# Side-chain replacements in a minibinder against a Gp49-like protein

The target is the phage-derived Gp49-like protein (DUF891) from Eubacteriales. The binding site spans N-terminal strands and loops, neighbouring helical surface and a largely hydrophobic stretch near the C-terminus.

Target sequence: MLLKQIYTYCNESGVSQVLEFLKHSDDKIKKKFKYQLNILVAENRILCEPHVKHFIIERYRMFYEFRIKISKKIVRIIFCERDDNIVLLHAFYKHDKRDTEKALECALKIYEHLENDSLLPFQYLCEVMLK

The starting design is a 77-residue minibinder with two helices joined by a loop.

Starting sequence: QEEESEEERRERMDTLLMRHLKKAFSRLLKEEQKMRKKLEQRGRGPSESEKIRFRRKMRALFYEVLQQAKKAAKAAQ

Predicted structure:
Amino acid sequence: MLLKQIYTYCNESGVSQVLEFLKHSDDKIKKKFKYQLNILVAENRILCEPHVKHFIIERYRMFYEFRIKISKKIVRIIFCERDDNIVLLHAFYKHDKRDTEKALECALKIYEHLENDSLLPFQYLCEVMLK
Amino acid sequence: QEEESEEERRERMDTLLMRHLKKAFSRLLKEEQKMRKKLEQRGRGPSESEKIRFRRKMRALFYEVLQQAKKAAKAAQ
């Protein structure tokens, strides 16, 4: 199997919520995310627990959660698989379980209408957009 | 009206760039699928050298598309 590519969802205007979230996050969050992303890309695998969670509830079983913690900030990025590639859907700060449920509902709305023309090549955009 | 800040100018240019990237991105996806199909037709998984070549070609294609989008975004401002 070929190396997985990492894409991000964007709306019709080309805006990716995940990119915008990360652009406005602390530099420490950006650095840690870039580091973990590079490991994922170089090793051609999804990191296991504790870095990635797979949701087992039927409604959300297509979703995974990329997990980042810096100091007291907890960042989560919801993603799915598509055509053997990774698609980032929604990023958020987690304070409690309600944040996760809201994020999963946002991701579900995106997932139900996900099309190839709504994807951007995330792993390369990090190098350009997240300075 | 007030003067645009450096941050606001950067955000506006990023928006224009992303619009042009989105227009060109379907070609990048098609080339990715084309390369995958060729390697998968062999009936085995790709070798390490084939994986490296695939990654290199995808990166080169992305940066080519990116440069074209940068030119288009600059021309549109």

All structures and effects on binding are computed rather than measured, and may be mistaken. Each variant is made from, and compared with, the best design so far, called the incumbent. Replacements always refer to the binder.

## The central faces of the two helices

Variant 1 combines Q33I and F62G, and predicted affinity falls sharply. Binder Phe62, on helix 2, rests against target Pro121, Tyr124 and Leu125, whereas binder Gln33, on helix 1, only grazes target Asp83. The variant cannot be placed reliably on the target. Glycine removes the aromatic ring and tends to destabilize helices, making F62G the likelier cause, although neither replacement is tested alone.

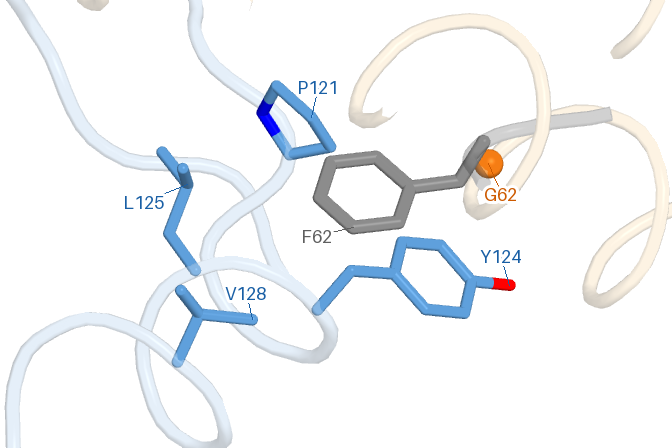
F62G is shown with the old side chain in gray, the new residue in orange and target Pro121, Tyr124, Leu125 and Val128 in blue. Throughout, dashed lines are the polar contacts of just the one model drawn; only those that persist from model to model count as bonds in the text.

Variant 2, with M18A and K22Y on helix 1, is expected to reduce affinity greatly. Binder Met18 lies against target Gly14, Leu125 and Met129, while binder Lys22 touches target Cys10 and hydrogen-bonds to the backbone of target Asp117. No dependable complex emerges after the replacements. Lost hydrophobic bulk at position 18, a rigid ring at 22, or both could be responsible.

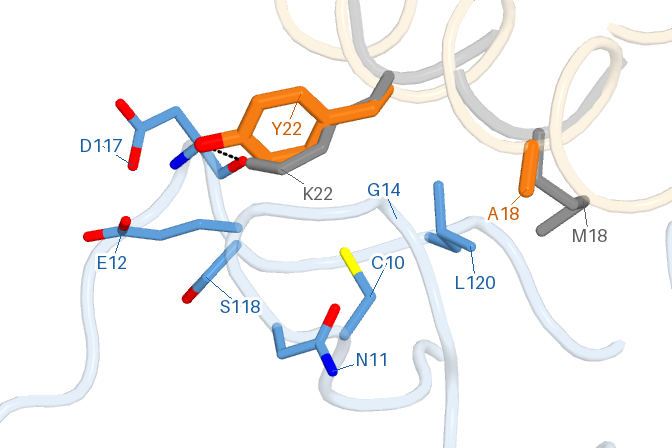
K22Y and M18A are shown near target Cys10, Gly14, Asp117 and Leu120.

Variant 3 carries K22R alone, and predicted affinity is essentially unchanged. Arginine keeps the contacts with target Cys10 and Asp117 and also reaches target Glu12. Elsewhere, binder Met18 gains target Leu19, while binder Arg55 loses its hydrogen bond to the target Val41 backbone. Either long, basic side chain appears to suit these loops, and the starting design remains the incumbent.

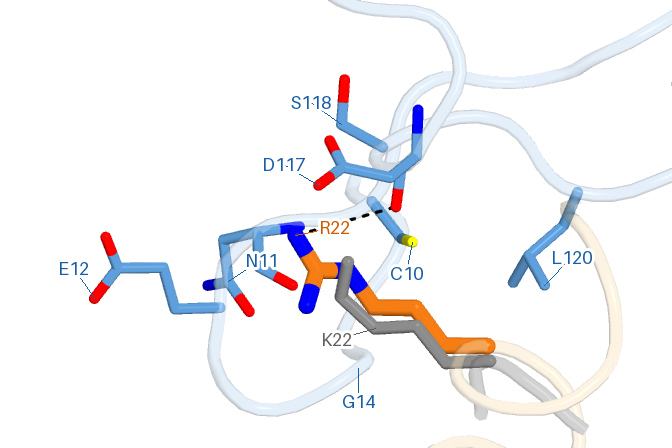
K22R is shown with target Cys10, Glu12 and Asp117.

In variant 4, M18I and R36K together are expected to enhance affinity. Binder Ile18 keeps target Gly14 and Met129 but exchanges Leu125 for Leu120. Farther along helix 1, Lys36 preserves arginine's hydrogen bonds to target Asn85 and the target Leu3 backbone, and adds packing against Leu3. Binder Glu32 also gains a hydrogen bond to target Tyr7. A better-fitting polar network may explain the gain, but the two contributions cannot be separated. Both replacements are carried forward.

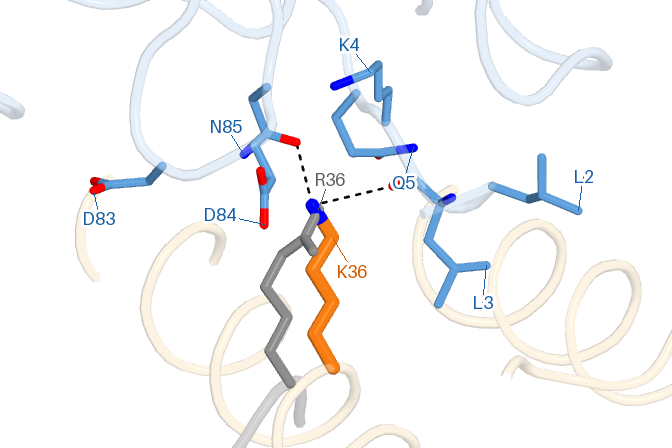
R36K is shown beside target Leu3, Gln5 and Asn85.

Variant 5 introduces L29E and Y63F and is predicted to diminish binding severely. In the incumbent, Leu29 on helix 1 contacts target Tyr7 and Asn116, and Tyr63 on helix 2 hydrogen-bonds to target Glu127 while touching target Val128. The variant has no trustworthy binding geometry. Phenylalanine lacks the hydrogen-bonding hydroxyl, and glutamate would bring negative charge near target Asp83, so either replacement could contribute.

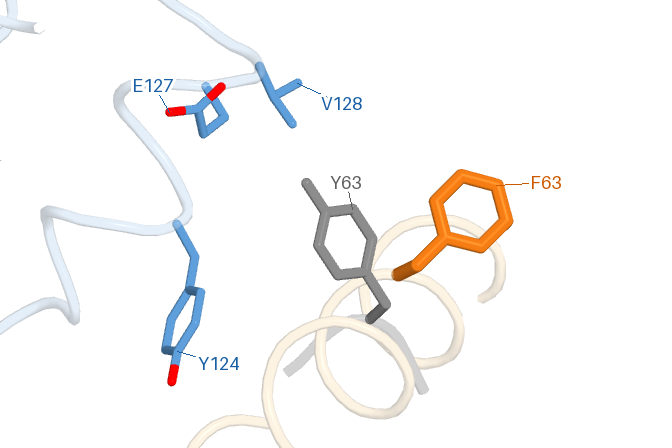
Y63F is shown with target Tyr124, Glu127 and Val128.

With L28R and F62Y, variant 6 has a much lower predicted affinity. Binder Leu28 sits at the edge of target Pro121, part of the patch that binder Phe62 covers. The new contacts are unknown because the complex is too uncertain. Both replacements add polarity around a nonpolar surface, where a charge or even a hydroxyl may be costly to bury.

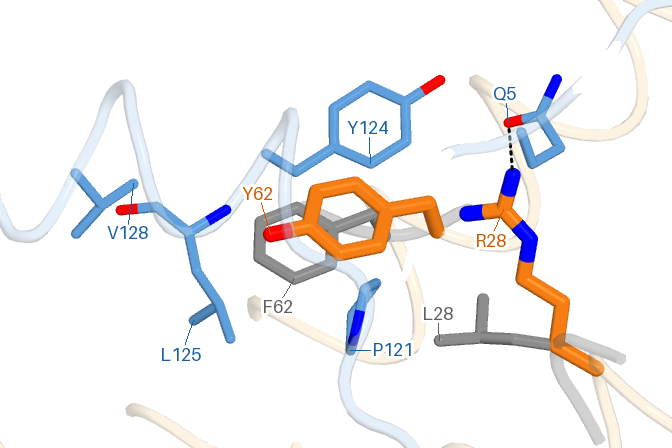
F62Y and L28R are shown around target Pro121, Tyr124 and Leu125.

## Helix 1 and the connecting loop

Variant 7 combines T15K, L29H and E40Y, with little change in predicted affinity. Binder position 15 makes no persistent contact before or after. Binder His29 only brushes target Tyr7, Asp83 and Asn85, where leucine packs against Tyr7 and Asn116. Binder Tyr40 removes a negative charge near target Asp84 and meets target Leu3, but binder Phe25 and Tyr63 lose target Pro121 and Val128, respectively. Gains and losses may cancel, and the incumbent stays.

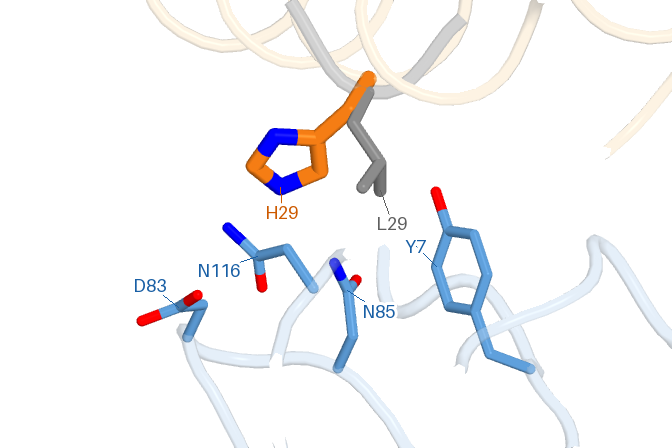
L29H is shown among target Tyr7, Asp83, Asn85 and Asn116.

Variant 8, carrying E32V and K36M, is expected to hurt binding. Binder Glu32 hydrogen-bonds to target Tyr7 and Asn85, and binder Lys36 to target Asn85 and the Leu3 backbone. Neither hydrophobic replacement keeps a lasting contact, and the binder sits differently on the target. This suggests that the polar pair helps set the position of helix 1.

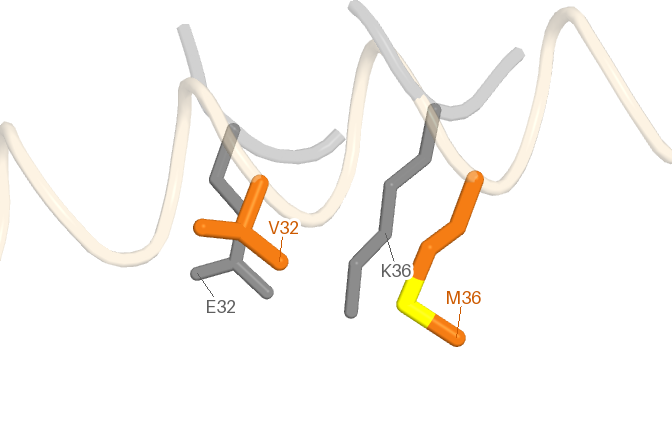
K36M and E32V are shown with the old binder laid onto the new pose and no target residue close enough to draw.

Variant 9 makes the loop replacement S47T, and predicted affinity holds level. Neither serine nor threonine engages the target consistently, so the added methyl group probably has nothing to act on. It is not retained.

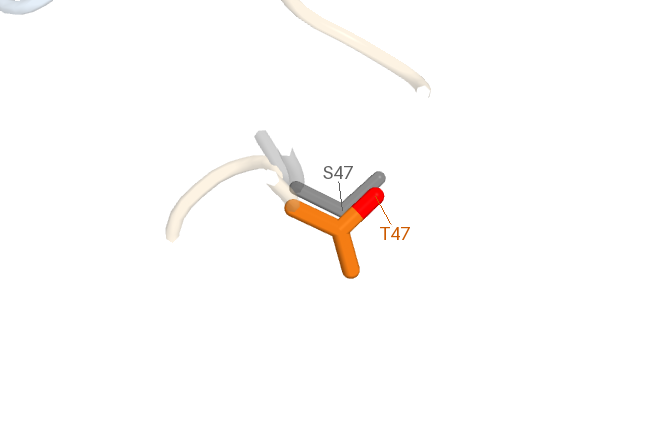
S47T is shown with no target residue close enough to draw.

## The middle of helix 1

For variant 10, which combines I18L, A24S and L29H, predicted affinity rises. Binder Leu18 keeps target Met129 and trades Gly14 and Leu120 for the hydrophobic side chains of target Leu19 and Leu125. Binder His29 lies against target Asp83 instead of Tyr7 and Asn116, while position 24 stays out of steady contact. Binder Lys22 shifts a backbone hydrogen bond from target Asn11 to Asp117. This comparison alone cannot assign the credit, and all three replacements enter the incumbent.

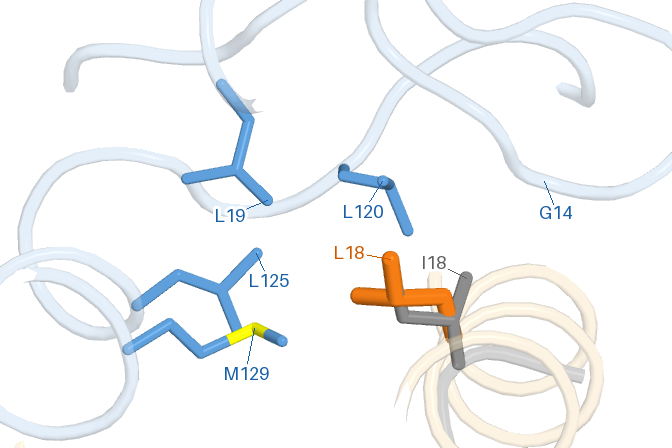
I18L is shown with target Gly14, Leu19, Leu120, Leu125 and Met129.

Variant 11 pairs K22R with Q33R and is expected neither to help nor to hurt. Binder Arg22 keeps lysine's contacts, adds packing against target Glu12 and Asp117, and hydrogen-bonds to the Glu12 backbone. Binder Arg33 loses glutamine's marginal contact with target Asp83 and Asn85. The extra loop contacts bring no evident benefit, and neither replacement is kept.

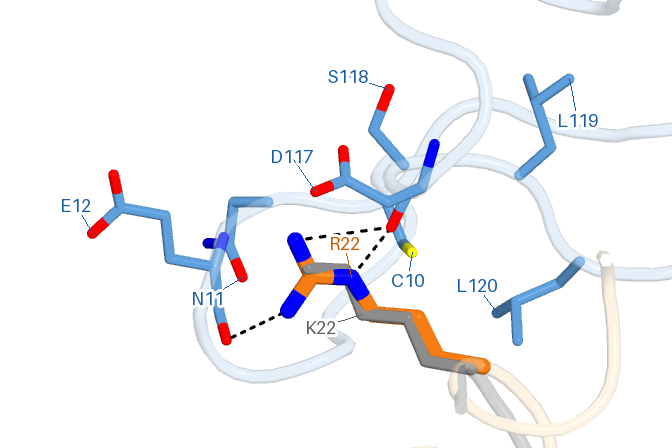
K22R is shown near target Cys10, Glu12, Asp117 and Leu120.

Variant 12 makes the single replacement L18I, and predicted affinity is lower. Isoleucine gives up target Leu19 and Leu125 and returns to target Gly14 and Leu120, while the hydrogen bond from binder Lys22 moves back from target Asp117 to Asn11. This isolates position 18 and supports a role for leucine in variant 10. The two side chains are isomers, so shape is the probable reason: leucine branches farther from the backbone and may fit this hydrophobic patch better.

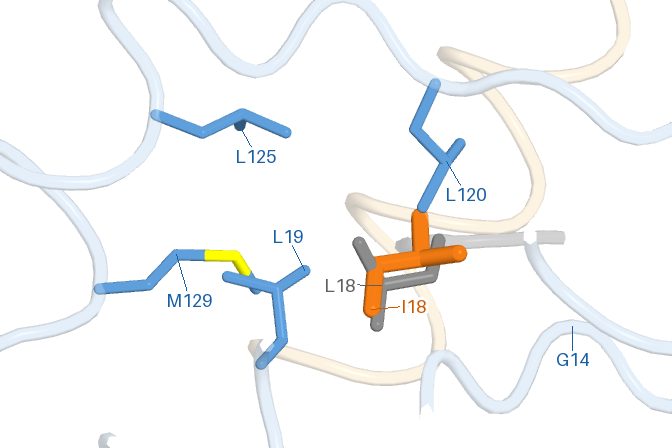
L18I is shown against target Gly14, Leu19, Leu120, Leu125 and Met129.

Variant 13, with D14E, L18I and K22R, is expected to reduce affinity. Binder Glu14 preserves aspartate's salt bridge to target Lys23 but loses its contact with target Met129. Binder Ile18 again lacks target Leu19, although it retains Leu125 here. Binder Arg22 leaves target Cys10 for Gly14 and Leu120 and bonds to the target Glu12 and Asp117 backbones. The decline is consistent with that of L18I alone, leaving the effects of the other replacements unresolved.

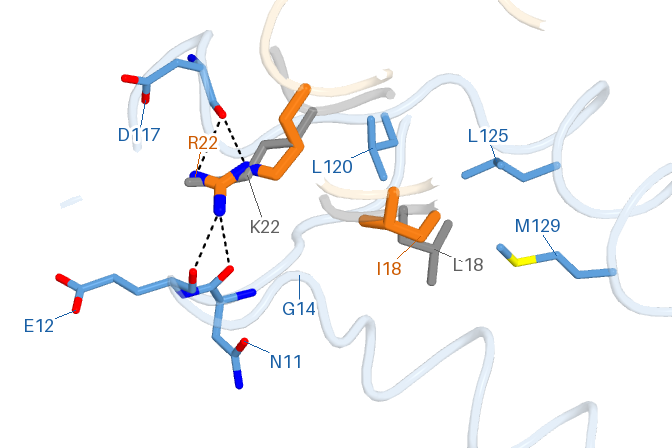
K22R and L18I are shown with target Glu12, Gly14, Asp117, Leu120, Leu125 and Met129.

## Contacts along both helices

Variant 14 introduces D14L, F54Q and M58E, and predicted affinity falls steeply. On the incumbent's helix 2, Phe54 covers target Leu3 and Gln5, and Met58 lies against target Tyr124. The variant yields no reliable arrangement of the two chains. It makes both packing residues polar and removes the charge that pairs with target Lys23, and any of these changes could account for the loss.

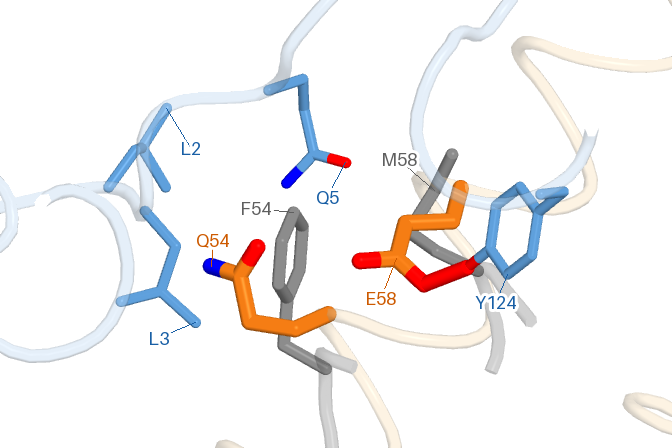
F54Q and M58E are shown with target Leu2, Leu3, Gln5 and Tyr124.

Variant 15 carries only F25A and is predicted to boost binding greatly. Binder Phe25, in the middle of helix 1, contacts target Tyr7, Asn116 and Leu119, whereas alanine touches target Asp117. Binder Lys22 loses its hydrogen bond to that aspartate's backbone, but binder Leu17, Arg19 and Leu21 gain contacts with target Met129, Gly14 and Leu120, respectively. The ring, despite its own contacts, may have held the helix away from the target, so that a methyl group lets it settle closer. Ala25 joins the incumbent.

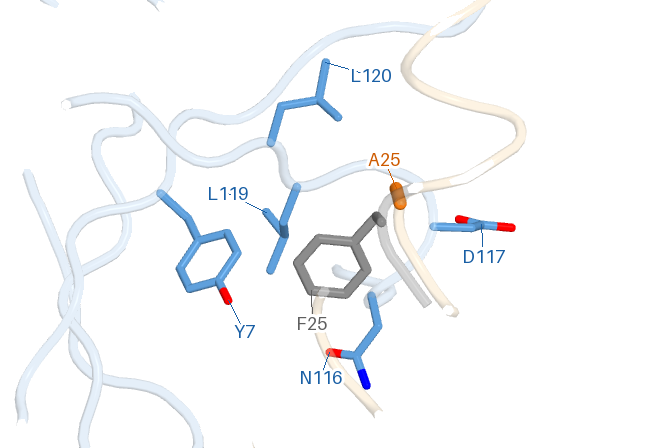
F25A is shown with target Tyr7, Asn116, Asp117, Leu119 and Leu120.

Variant 16 applies K22R to this incumbent, and predicted affinity stays about the same. Binder Lys22 now hydrogen-bonds to the backbones of target Cys10 and Asn11. Arginine keeps only the Cys10 bond and gains packing against target Asn11 and Glu12 at the expense of Leu120, while binder Leu18 picks up target Cys10. The exchange appears even, and lysine stays.

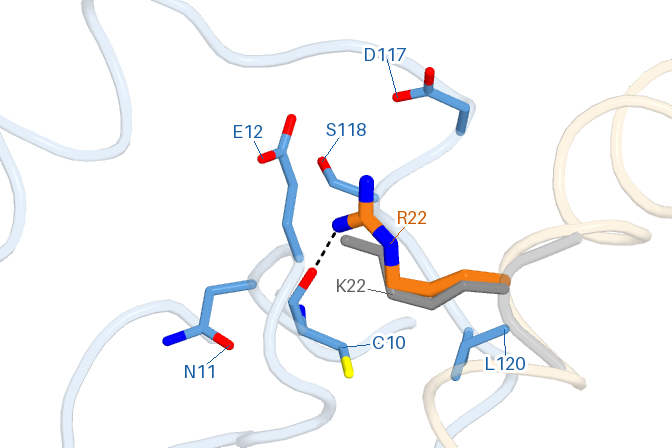
K22R is shown beside target Cys10, Asn11, Glu12 and Ser118.

Variant 17, combining R19H, L21Q and R55M, is expected to hurt binding badly. Binder Arg19 lies along target Ser13 and Gly14, binder Leu21 meets target Leu120, and binder Arg55 only skims target Val41 and Tyr124. The variant's placement is too uncertain to assign contacts. Disruption of the helix 1 packing gained with F25A is plausible, although no single replacement can be blamed.

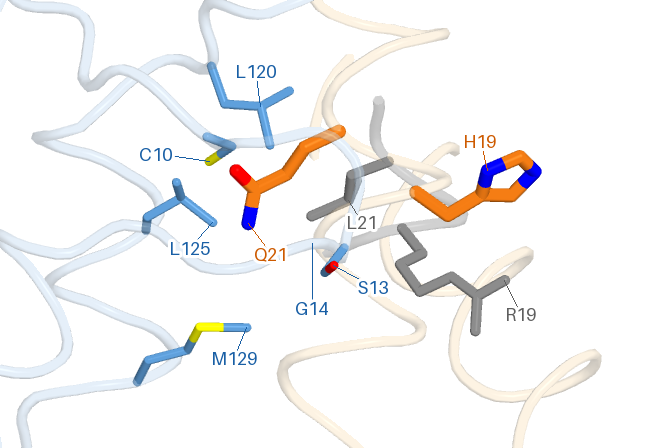
L21Q and R19H are shown with the variant laid onto the earlier design's pose, near target Ser13, Gly14 and Leu120.

## The interface as a whole

The best design is variant 15, whose predicted affinity is far higher than that of the starting design. It carries M18L, A24S, F25A, L29H and R36K, and its interface is modelled with confidence.

Final sequence: QEEESEEERRERMDTLLLRHLKKSASRLHKEEQKMKKKLEQRGRGPSESEKIRFRRKMRALFYEVLQQAKKAAKAAQ

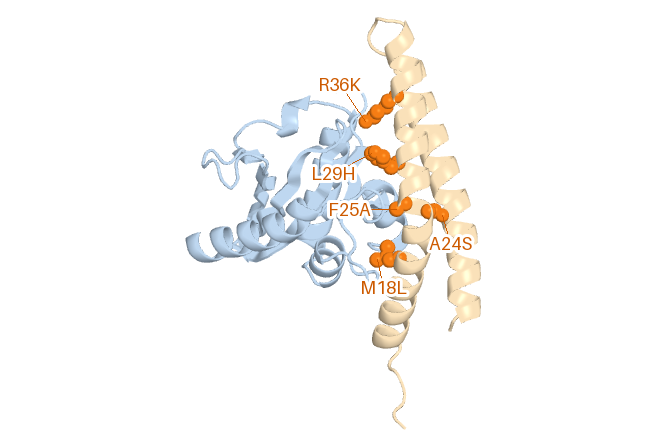
The final complex is shown with the target in pale blue, the binder in pale orange and the side chains that differ from the start as orange spheres.

The predictions favor a helix 1 that lies close along the target. The clearest preferences are alanine over phenylalanine at binder position 25, and leucine over isoleucine at 18, facing target Leu125 and Met129. Binder Leu17 and Leu21 extend this hydrophobic face. On helix 2, the favored designs keep Phe54, Met58 and Phe62 as nonpolar packing against target Leu3, Pro121, Tyr124 and Leu125.

Polar side chains surround this packing. Binder Asp14 pairs with target Lys23, and lysine and arginine serve about equally at binder position 22 in bonding to target loop backbones. Binder His29 hydrogen-bonds to target Asp83 and Asn116, binder Glu32 and Lys36 converge on target Asn85, and binder Arg59 and Tyr63 engage target Glu127.

The predictions disfavor shrinking the hydrophobic residues at binder positions 18 and 62, adding polarity to the nonpolar packing, and making positions 32 and 36 hydrophobic, although these cautions rest on combined replacements. They also argue against choosing a large side chain for its own contacts when a smaller one may let the whole helix fit better.